Designing a nanobody against a histidine-rich surface

A leucine sits among histidines in a loop of the target, a carboxypeptidase regulatory-like domain-containing protein from a Flavobacteriales bacterium. That loop and the strands beside it form the site for a nanobody binder. Every structure and outcome here is a computed prediction, and none comes from an experiment.

Target sequence: MNKYILLLSALIMITPVALAQEESKYHIGRETAVENPVPGEGMIKGSVHSLHHLGHLAETEIDVTDGRQVEVDKHGRFEFEVDAGTHKIIVSHKGYKDLIIDKIVITEGKEVHINIALAPIEEEKKKKKN

Starting nanobody: QVQLVESGGGLVQAGDSLRLSCAASGLTFSDYTMGWFRQAPGREREFVASINWDGDKIYGTDSVKGRFAISRDNAKNTMYLQMNSLKPEDTAVYYCAAHDEDDDDEDDLYWGQGTQVTVSS

Computed backbone of the complex, before any changes:
Amino acid sequence: MNKYILLLSALIMITPVALAQEESKYHIGRETAVENPVPGEGMIKGSVHSLHHLGHLAETEIDVTDGRQVEVDKHGRFEFEVDAGTHKIIVSHKGYKDLIIDKIVITEGKEVHINIALAPIEEEKKKKKN
Amino acid sequence: QVQLVESGGGLVQAGDSLRLSCAASGLTFSDYTMGWFRQAPGREREFVASINWDGDKIYGTDSVKGRFAISRDNAKNTMYLQMNSLKPEDTAVYYCAAHDEDDDDEDDLYWGQGTQVTVSS
């Protein structure tokens, strides 16, 4: 008997989070052929620099979801083998925001290059003397 | 003495294009990661784009990526930023920067003096 029209005017104004915060950036390049391919495998390569000043971030740690850790070299470069398939990495460096890169698709005998620019953790609110 | 000198800035209308150049001297250019940053009045310097020694590129936002193209010419020791479909929000001083691939010392980061880009509506 009750035909009620519910007034569903929940005015949900999701205010966009202010875009003033720096975010880490990356680019996954196109796949290219690996020299001397290993059956069932491909490669993930790339580099890491600071978003703020381009400095290469040696000692950046890359956690691969298969349980490995890979460390970026003194030139800000990394390279490692993976099974063909879809991968996720977590990129971390002291003083910088963590970056998750997921859905990295690797075809057998192929490599991708991932260039990474990490955003620093914000410290400018508390200026040191001089 | 490393020097980075930007050029190509100016006053343009919304929708126009500009090409910025960064001429580098005193360095082995092909060893450097190069980049563009910008700073609008009252704002912090923000990343625009970078290009590493291998030619791989990173852009700061999707808006920049769709409108701007970074490139380098190692024979001329010059990096470029092609800026298309300019908007008033692109108004800033644009800086080039360079970091030596073989140097893990942060003190070897180099900056140009900047070039003004002003986009009127």

Numbering runs sequentially along each chain, without an antibody scheme. The leucine is target L54, and binder F37 and H99 start out against it. The binder's CDR2 loop reaches the strand carrying target N115, while CDR3 meets target H56, H75 and R77. Each variant is made from the best design so far, the parent, and compared with it.

1. What does G35T+S50H+K57L do to the starting nanobody? Predicted affinity falls. In the parent, binder S50 hydrogen-bonds to target H49, while G35 grazes target L54 and K57 grazes target H27 and N115. Larger side chains at 35 and 50 may crowd the interface, but the variant cannot be placed reliably, so its contacts are unknown.

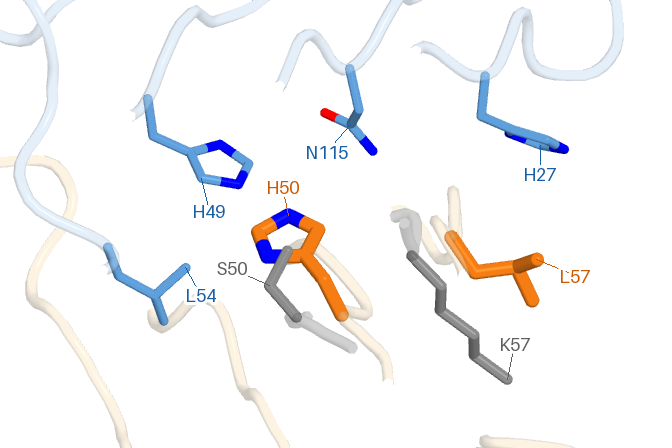
S50H and K57L near target H27, H49, L54 and N115, with old side chains gray, new ones orange and target residues blue. Here and below, any dashes link polar atoms that lie close in one sampled model; only those that persist from model to model count as bonds in the text.

2. How does W53N+G55E+H99N+D102Y fare? It is predicted to be deleterious. Binder G55 has no stable contact to lose, but W53 rests on target R77, H99 covers target L54 through H56, and D102 hydrogen-bonds to target H75. Disturbing these together may be the cost, though no dependable model shows what replaces them.

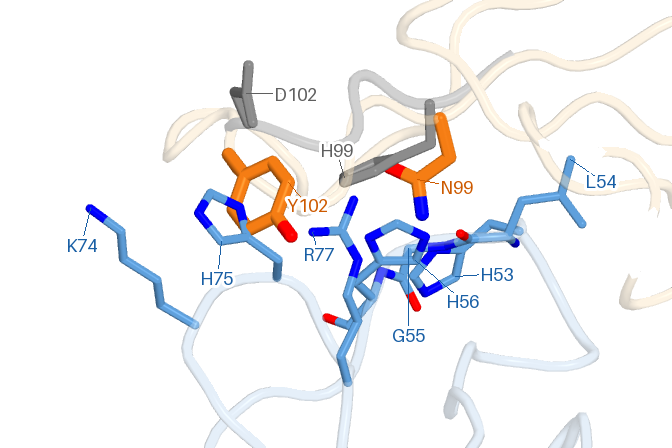
H99N and D102Y, overlaid on the parent's pose, by target H53 through H56, H75 and R77.

3. What follows from S50D+Y59W+A97G? The combination is computed to be unfavorable. Aspartate puts a charge where binder S50 hydrogen-bonds to target H49, while the replaced Y59 and A97 only brush target K25 and L54, respectively. The serine is again a suspect, but the new binding geometry is too uncertain to say more.

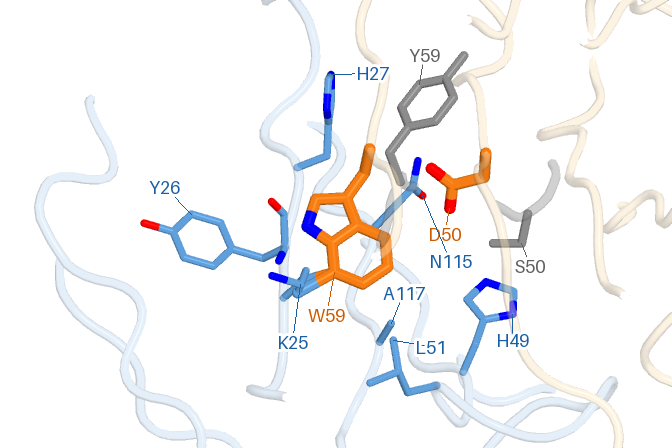
Y59W and S50D with target K25, Y26, H27, H49 and L51.

4. And K57S+A97I? Predicted affinity drops. Binder K57 lies at the fringe of target H27 and N115, and A97 just reaches target L54. A branched isoleucine might be too bulky there, but such light contacts, with no reliable placement of the variant, do not explain the result.

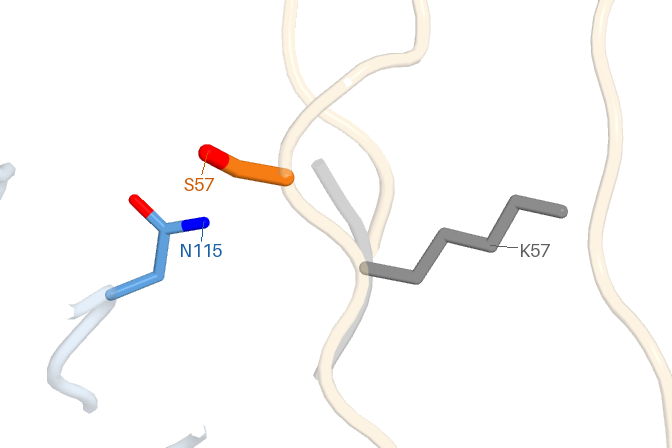
K57S, overlaid on the parent's pose, beside target N115.

5. Which way does T33M+L109N move the design? Predicted affinity rises, and this variant becomes the parent. Binder position 33 trades a hydrogen bond to target H56 for packing on target H49 and L54, a ring and an aliphatic side chain that plausibly suit flexible methionine. Binder N109 lies against target H53, as the leucine does in the starting design. Elsewhere, binder E106 gains a backbone hydrogen bond to target H53, and E101 stops packing on target H56. Neither substitution is tested alone.

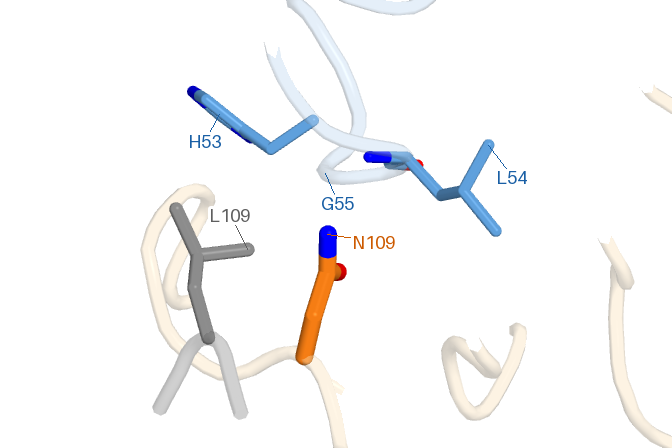
L109N beside target H53, L54 and G55.

6. What should we expect of Y32P+G55E+K57P+H99N? The set is predicted to be beneficial and is carried forward. Binder P57 settles against target H27, which lysine only grazes. Binder N99, whose amide can donate and accept hydrogen bonds, bonds to target H56 and the backbone of target L54. Binder P32 skims target R77, and E55 has no lasting partner. Binder D31 gains a salt bridge and a backbone hydrogen bond to target R77, and D54 bonds to target H113, while W53 leaves target R77 and E106 loses its bond to target H53. G55E and H99N also appear in variant 2, so a group's outcome is no verdict on each member.

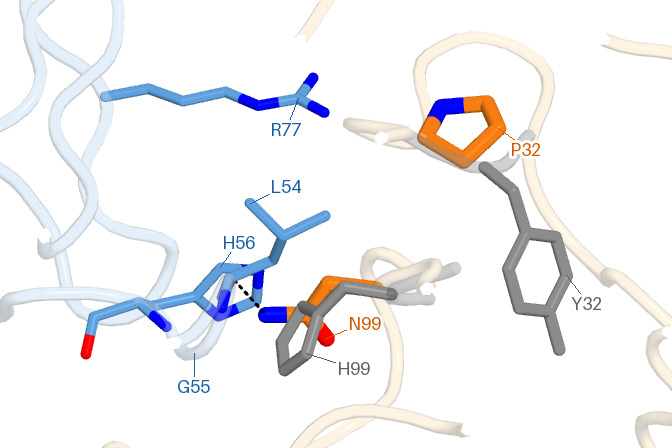
H99N and Y32P with target L54, G55, H56 and R77.

7. What happens with I58F+D107E? Predicted affinity falls sharply. Binder I58 spans target K25, Y26, N115, I116 and A117, whereas phenylalanine meets target H49, N115 and I116. The nanobody shifts, and binder S50 loses its hydrogen bond to target H49. Binder position 107 skims target H53 either way, so a poorly fitting aromatic ring is the likelier cause.

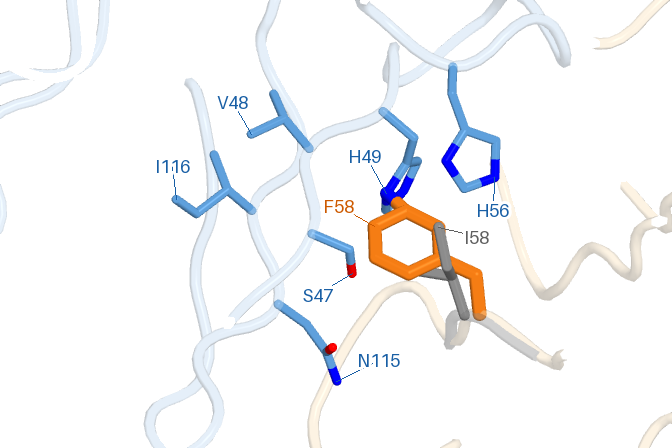
I58F, with the parent overlaid on the new pose, near target H49, N115 and I116.

8. How about N52K+Y59W+E101S? This variant is computed to be unfavorable. Binder K52 brings a positive charge close to target R77, suggesting repulsion. Binder S101 lacks the glutamate's packing on target H75, and W59 only brushes target K25, like the tyrosine. The nanobody moves, gaining hydrogen bonds to target S47 and H27 but losing framework packing on target H49 and H53.

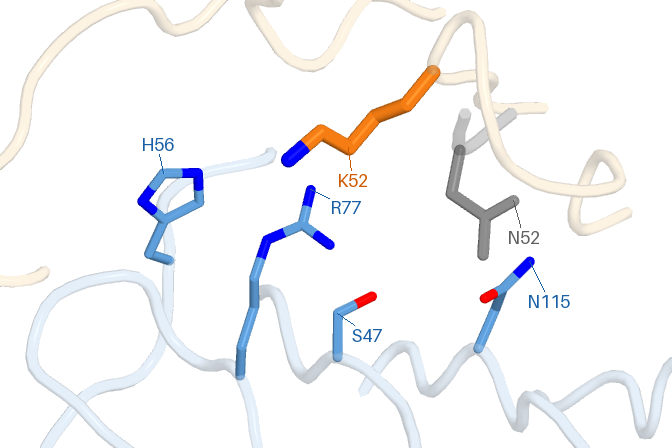
N52K among target S47, H56, R77 and N115.

9. Where does T28S+I58F lead? It is predicted to be strongly deleterious. Binder position 28 has no stable target contact before or after, while F58 keeps only target N115 from the isoleucine's patch. The bond from binder S50 to target H49 disappears again. With a different companion and the same result as variant 7, phenylalanine is probably responsible.

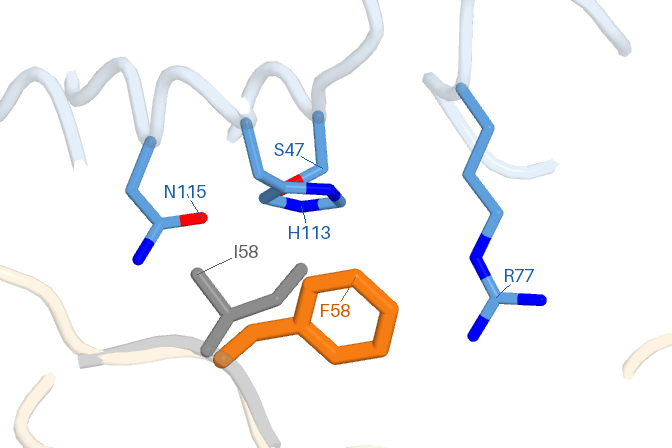
I58F, with the parent overlaid on the new pose, near target S47, R77, H113 and N115.

10. What comes of N52V+D54E+N99H+N109Y? Predicted affinity falls a long way. In the parent, binder N99 and N109 both hydrogen-bond to the backbone of target L54. Their replacements still pack on that loop but lack those bonds, and the longer binder E54 loses the aspartate's bond to target H113. Binder V52 gains packing on target N115 in a shifted complex, which apparently does not repay the lost polar contacts.

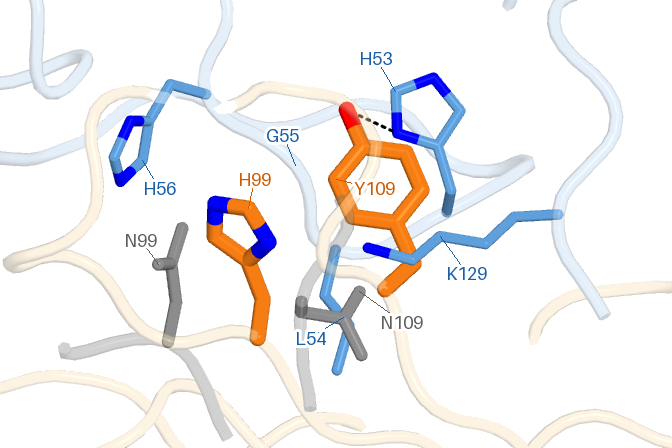
N109Y and N99H along target H53, L54, G55 and H56.

11. How does M33Y+D56L+P57L compare with the parent? It is computed to be highly unfavorable. Yet binder Y33 packs broadly and hydrogen-bonds to the backbones of target V48 and G76, L56 lies along target H113 through N115, and the L57 backbone bonds to target H27. The cost may lie elsewhere, since binder F37 comes off target H53, D54 stops packing on target H113, and D31 loses its backbone bond to target R77. Rich local contacts can mislead.

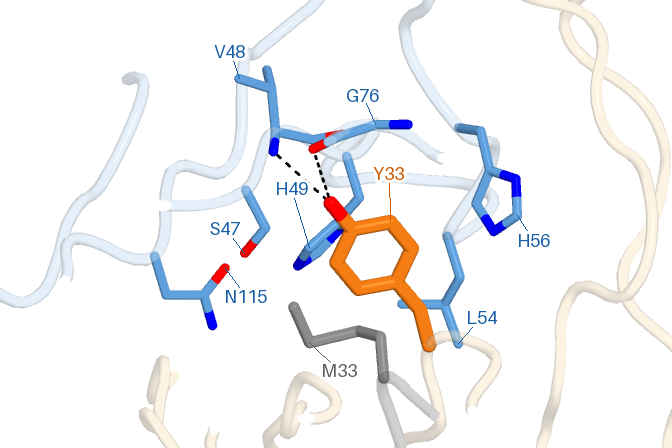
M33Y among target S47, V48, H49, L54, H56 and G76.

12. What is the effect of N52I+A98P+E101T+D105H? Predicted affinity drops steeply. The nanobody adopts a different orientation, with I52 against target H27, G29 and H113 through N115. Binder T101 lacks the glutamate's packing on target H75, P98 loses the alanine's slight touch on target L54, and H105 merely skims target K74 and H75. So broad a rearrangement cannot be traced to one substitution.

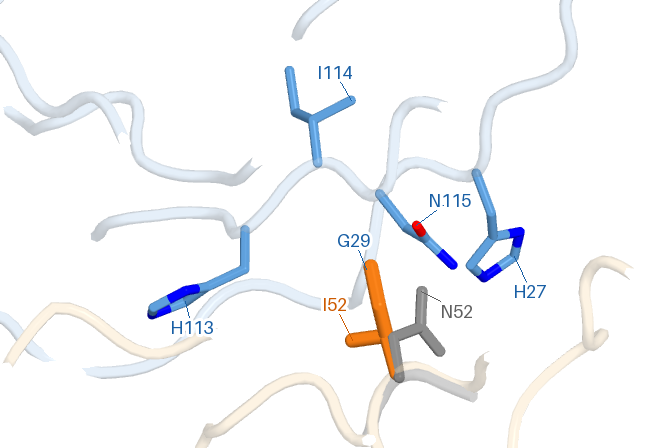
N52I, with the parent overlaid on the new pose, by target H27, G29 and H113 through N115.

13. And what of I51G+D54Y+I58N? The prediction is strongly deleterious. Binder N58 only grazes target H49 and N115, suggesting that a small polar amide cannot replace isoleucine's broad packing. Binder Y54 lies on target R77 in place of the aspartate's bond to target H113, and G51 loses a faint contact with target N115. As the nanobody shifts, its N99 also releases the backbone of target L54.

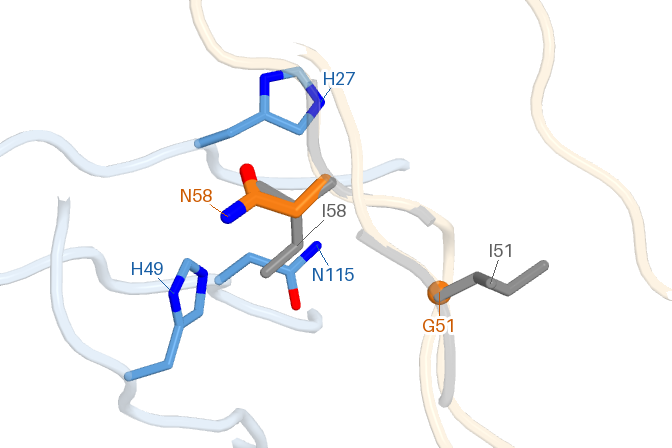
I58N and I51G, with the parent overlaid on the new pose, near target H27, H49 and N115.

14. What does G35S+S50V+E106Q+D108N bring? It brings a large fall in predicted affinity. Valine has no hydroxyl to continue the bond from binder S50 to target H49. The parent's E106 also engages target H56, L57 and H93, whereas its G35 and D108 make only glancing contacts. Changes at 50 and 106 are plausible causes, but no trustworthy complex emerges to separate them.

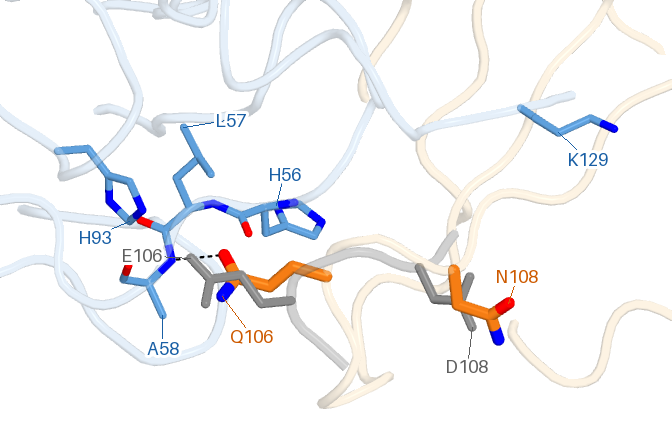
E106Q and D108N near target H56, L57, A58 and H93.

15. How does D31E+S50K+N52S+D56G turn out? It is computed to be very unfavorable. In the parent, binder D31 forms a salt bridge with target R77, S50 bonds to target H49, N52 brushes target S47 and N115, and D56 contacts target H27 and N115. Like every variant that replaces S50, this one cannot be positioned with confidence. That pattern suggests a need for the small hydroxyl side chain, although it is never changed alone.

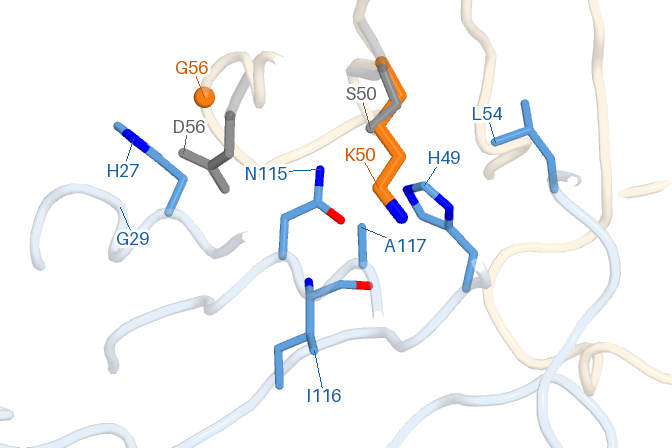
S50K and D56G, overlaid on the parent's pose, near target H27, H49, L54 and N115.

16. What about G35R+D103E+N109Q? Predicted affinity falls heavily. Binder R35 reaches target H49 and L54 and bonds to the target backbone at S50 and H53. Meanwhile binder M33, F37 and F47 lose their packing on target L54, H53 and H49, respectively, as though arginine displaces its neighbors. Binder Q109 lacks the asparagine's bond to the backbone of target L54, and position 103 stays without a steady partner.

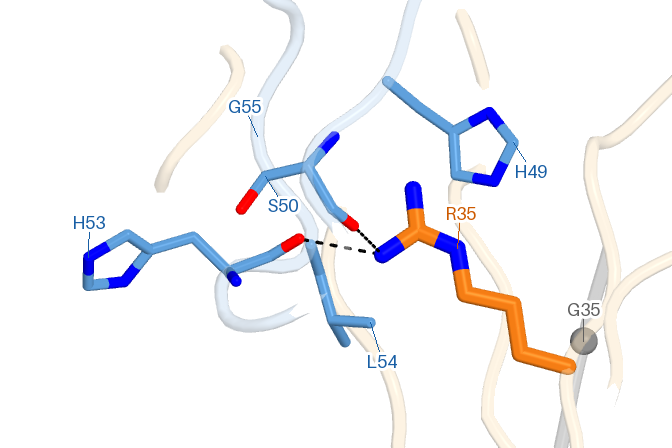
G35R with target H49, S50, H53, L54 and G55.

17. Which way does D31N+I58L+N99H go? It is computed to be favorable and becomes the parent. Binder L58 keeps the isoleucine's whole patch and adds target H27, perhaps because its branching fits these strands better. Binder H99 returns, packing on target L54 through H56 without the asparagine's hydrogen bonds. Neutral N31 lets go of target R77, while binder W53 settles on target R77 and S47, and D56 bonds to target H113. The salt bridge from position 31 thus seems dispensable, though the gain belongs to the whole set.

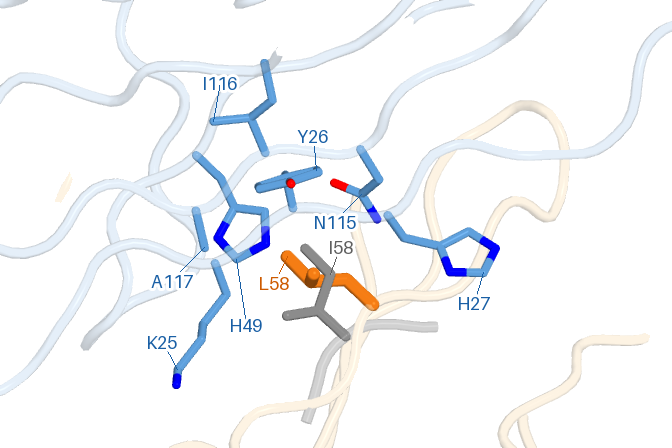
I58L among target K25 through H27 and N115 through A117.

18. What results from P57Q+D102H+D103L? Predicted affinity rises, and the substitutions are kept. Their own contacts do not explain why: binder Q57 touches target H27 more lightly than proline, H102 loses a faint contact with target H75, and position 103 still just skims target H56. The effect may be indirect. Binder N52 gains a hydrogen bond to target N115, and W53 reaches target H75. Binder E101 bonds to target H75 through its side chain instead of its backbone and loses a salt bridge to target R77, while D56 loses its backbone bond to target N115.

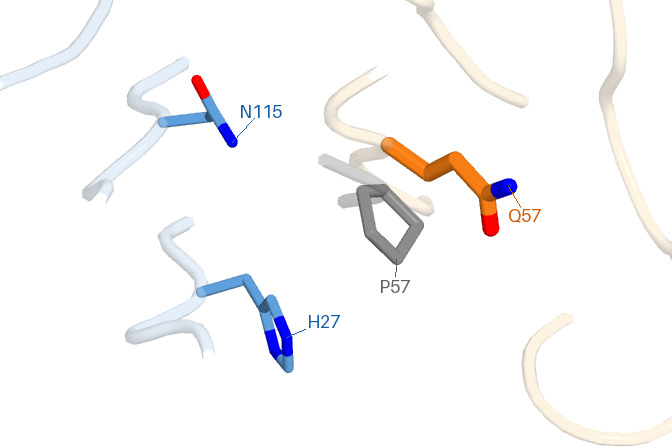
P57Q beside target H27 and N115.

Variant 18 is the best design overall, with a confidently modelled interface and a predicted affinity far above that of the starting nanobody. It carries D31N+Y32P+T33M+G55E+K57Q+I58L+D102H+D103L+L109N, with position 99 back at histidine.

Final nanobody: QVQLVESGGGLVQAGDSLRLSCAASGLTFSNPMMGWFRQAPGREREFVASINWDEDQLYGTDSVKGRFAISRDNAKNTMYLQMNSLKPEDTAVYYCAAHDEHLDDEDDNYWGQGTQVTVSS

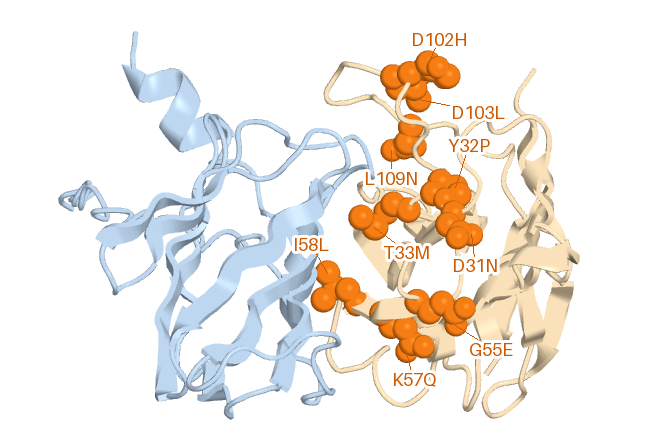
The whole final complex, with the target pale blue, the binder pale orange and side chains that differ from the start as orange spheres.

What, then, does this target want? The predictions favor surrounding target L54 with binder M33, F37, a small A97 and H99, while an asparagine at 109 hydrogen-bonds to the leucine's backbone. Binder position 99 accepts histidine or asparagine, depending on its company. At target H49 they favor packing from binder M33 and F47 and a hydrogen bond from the small S50. Across target K25 through H27 and N115 through A117, they favor a branched aliphatic side chain at binder position 58, leucine in the best design, with the backbone of binder G60 bonding to target K25.

Around that core, the favored design uses polar side chains for hydrogen bonds: binder N52 to target S47 and N115, D56 to target H113, and E101 to target H75. The broad ring of binder W53 covers target S47 and H75 through R77.

The predictions argue against phenylalanine or asparagine at binder position 58, replacing S50, enlarging G35, and placing a positive charge at 52 near target R77. Each of these cautions is inferred from substitutions made in groups. Above all, the predictions favor adding contacts in ways that preserve the packing around target L54, H49 and the neighboring strands.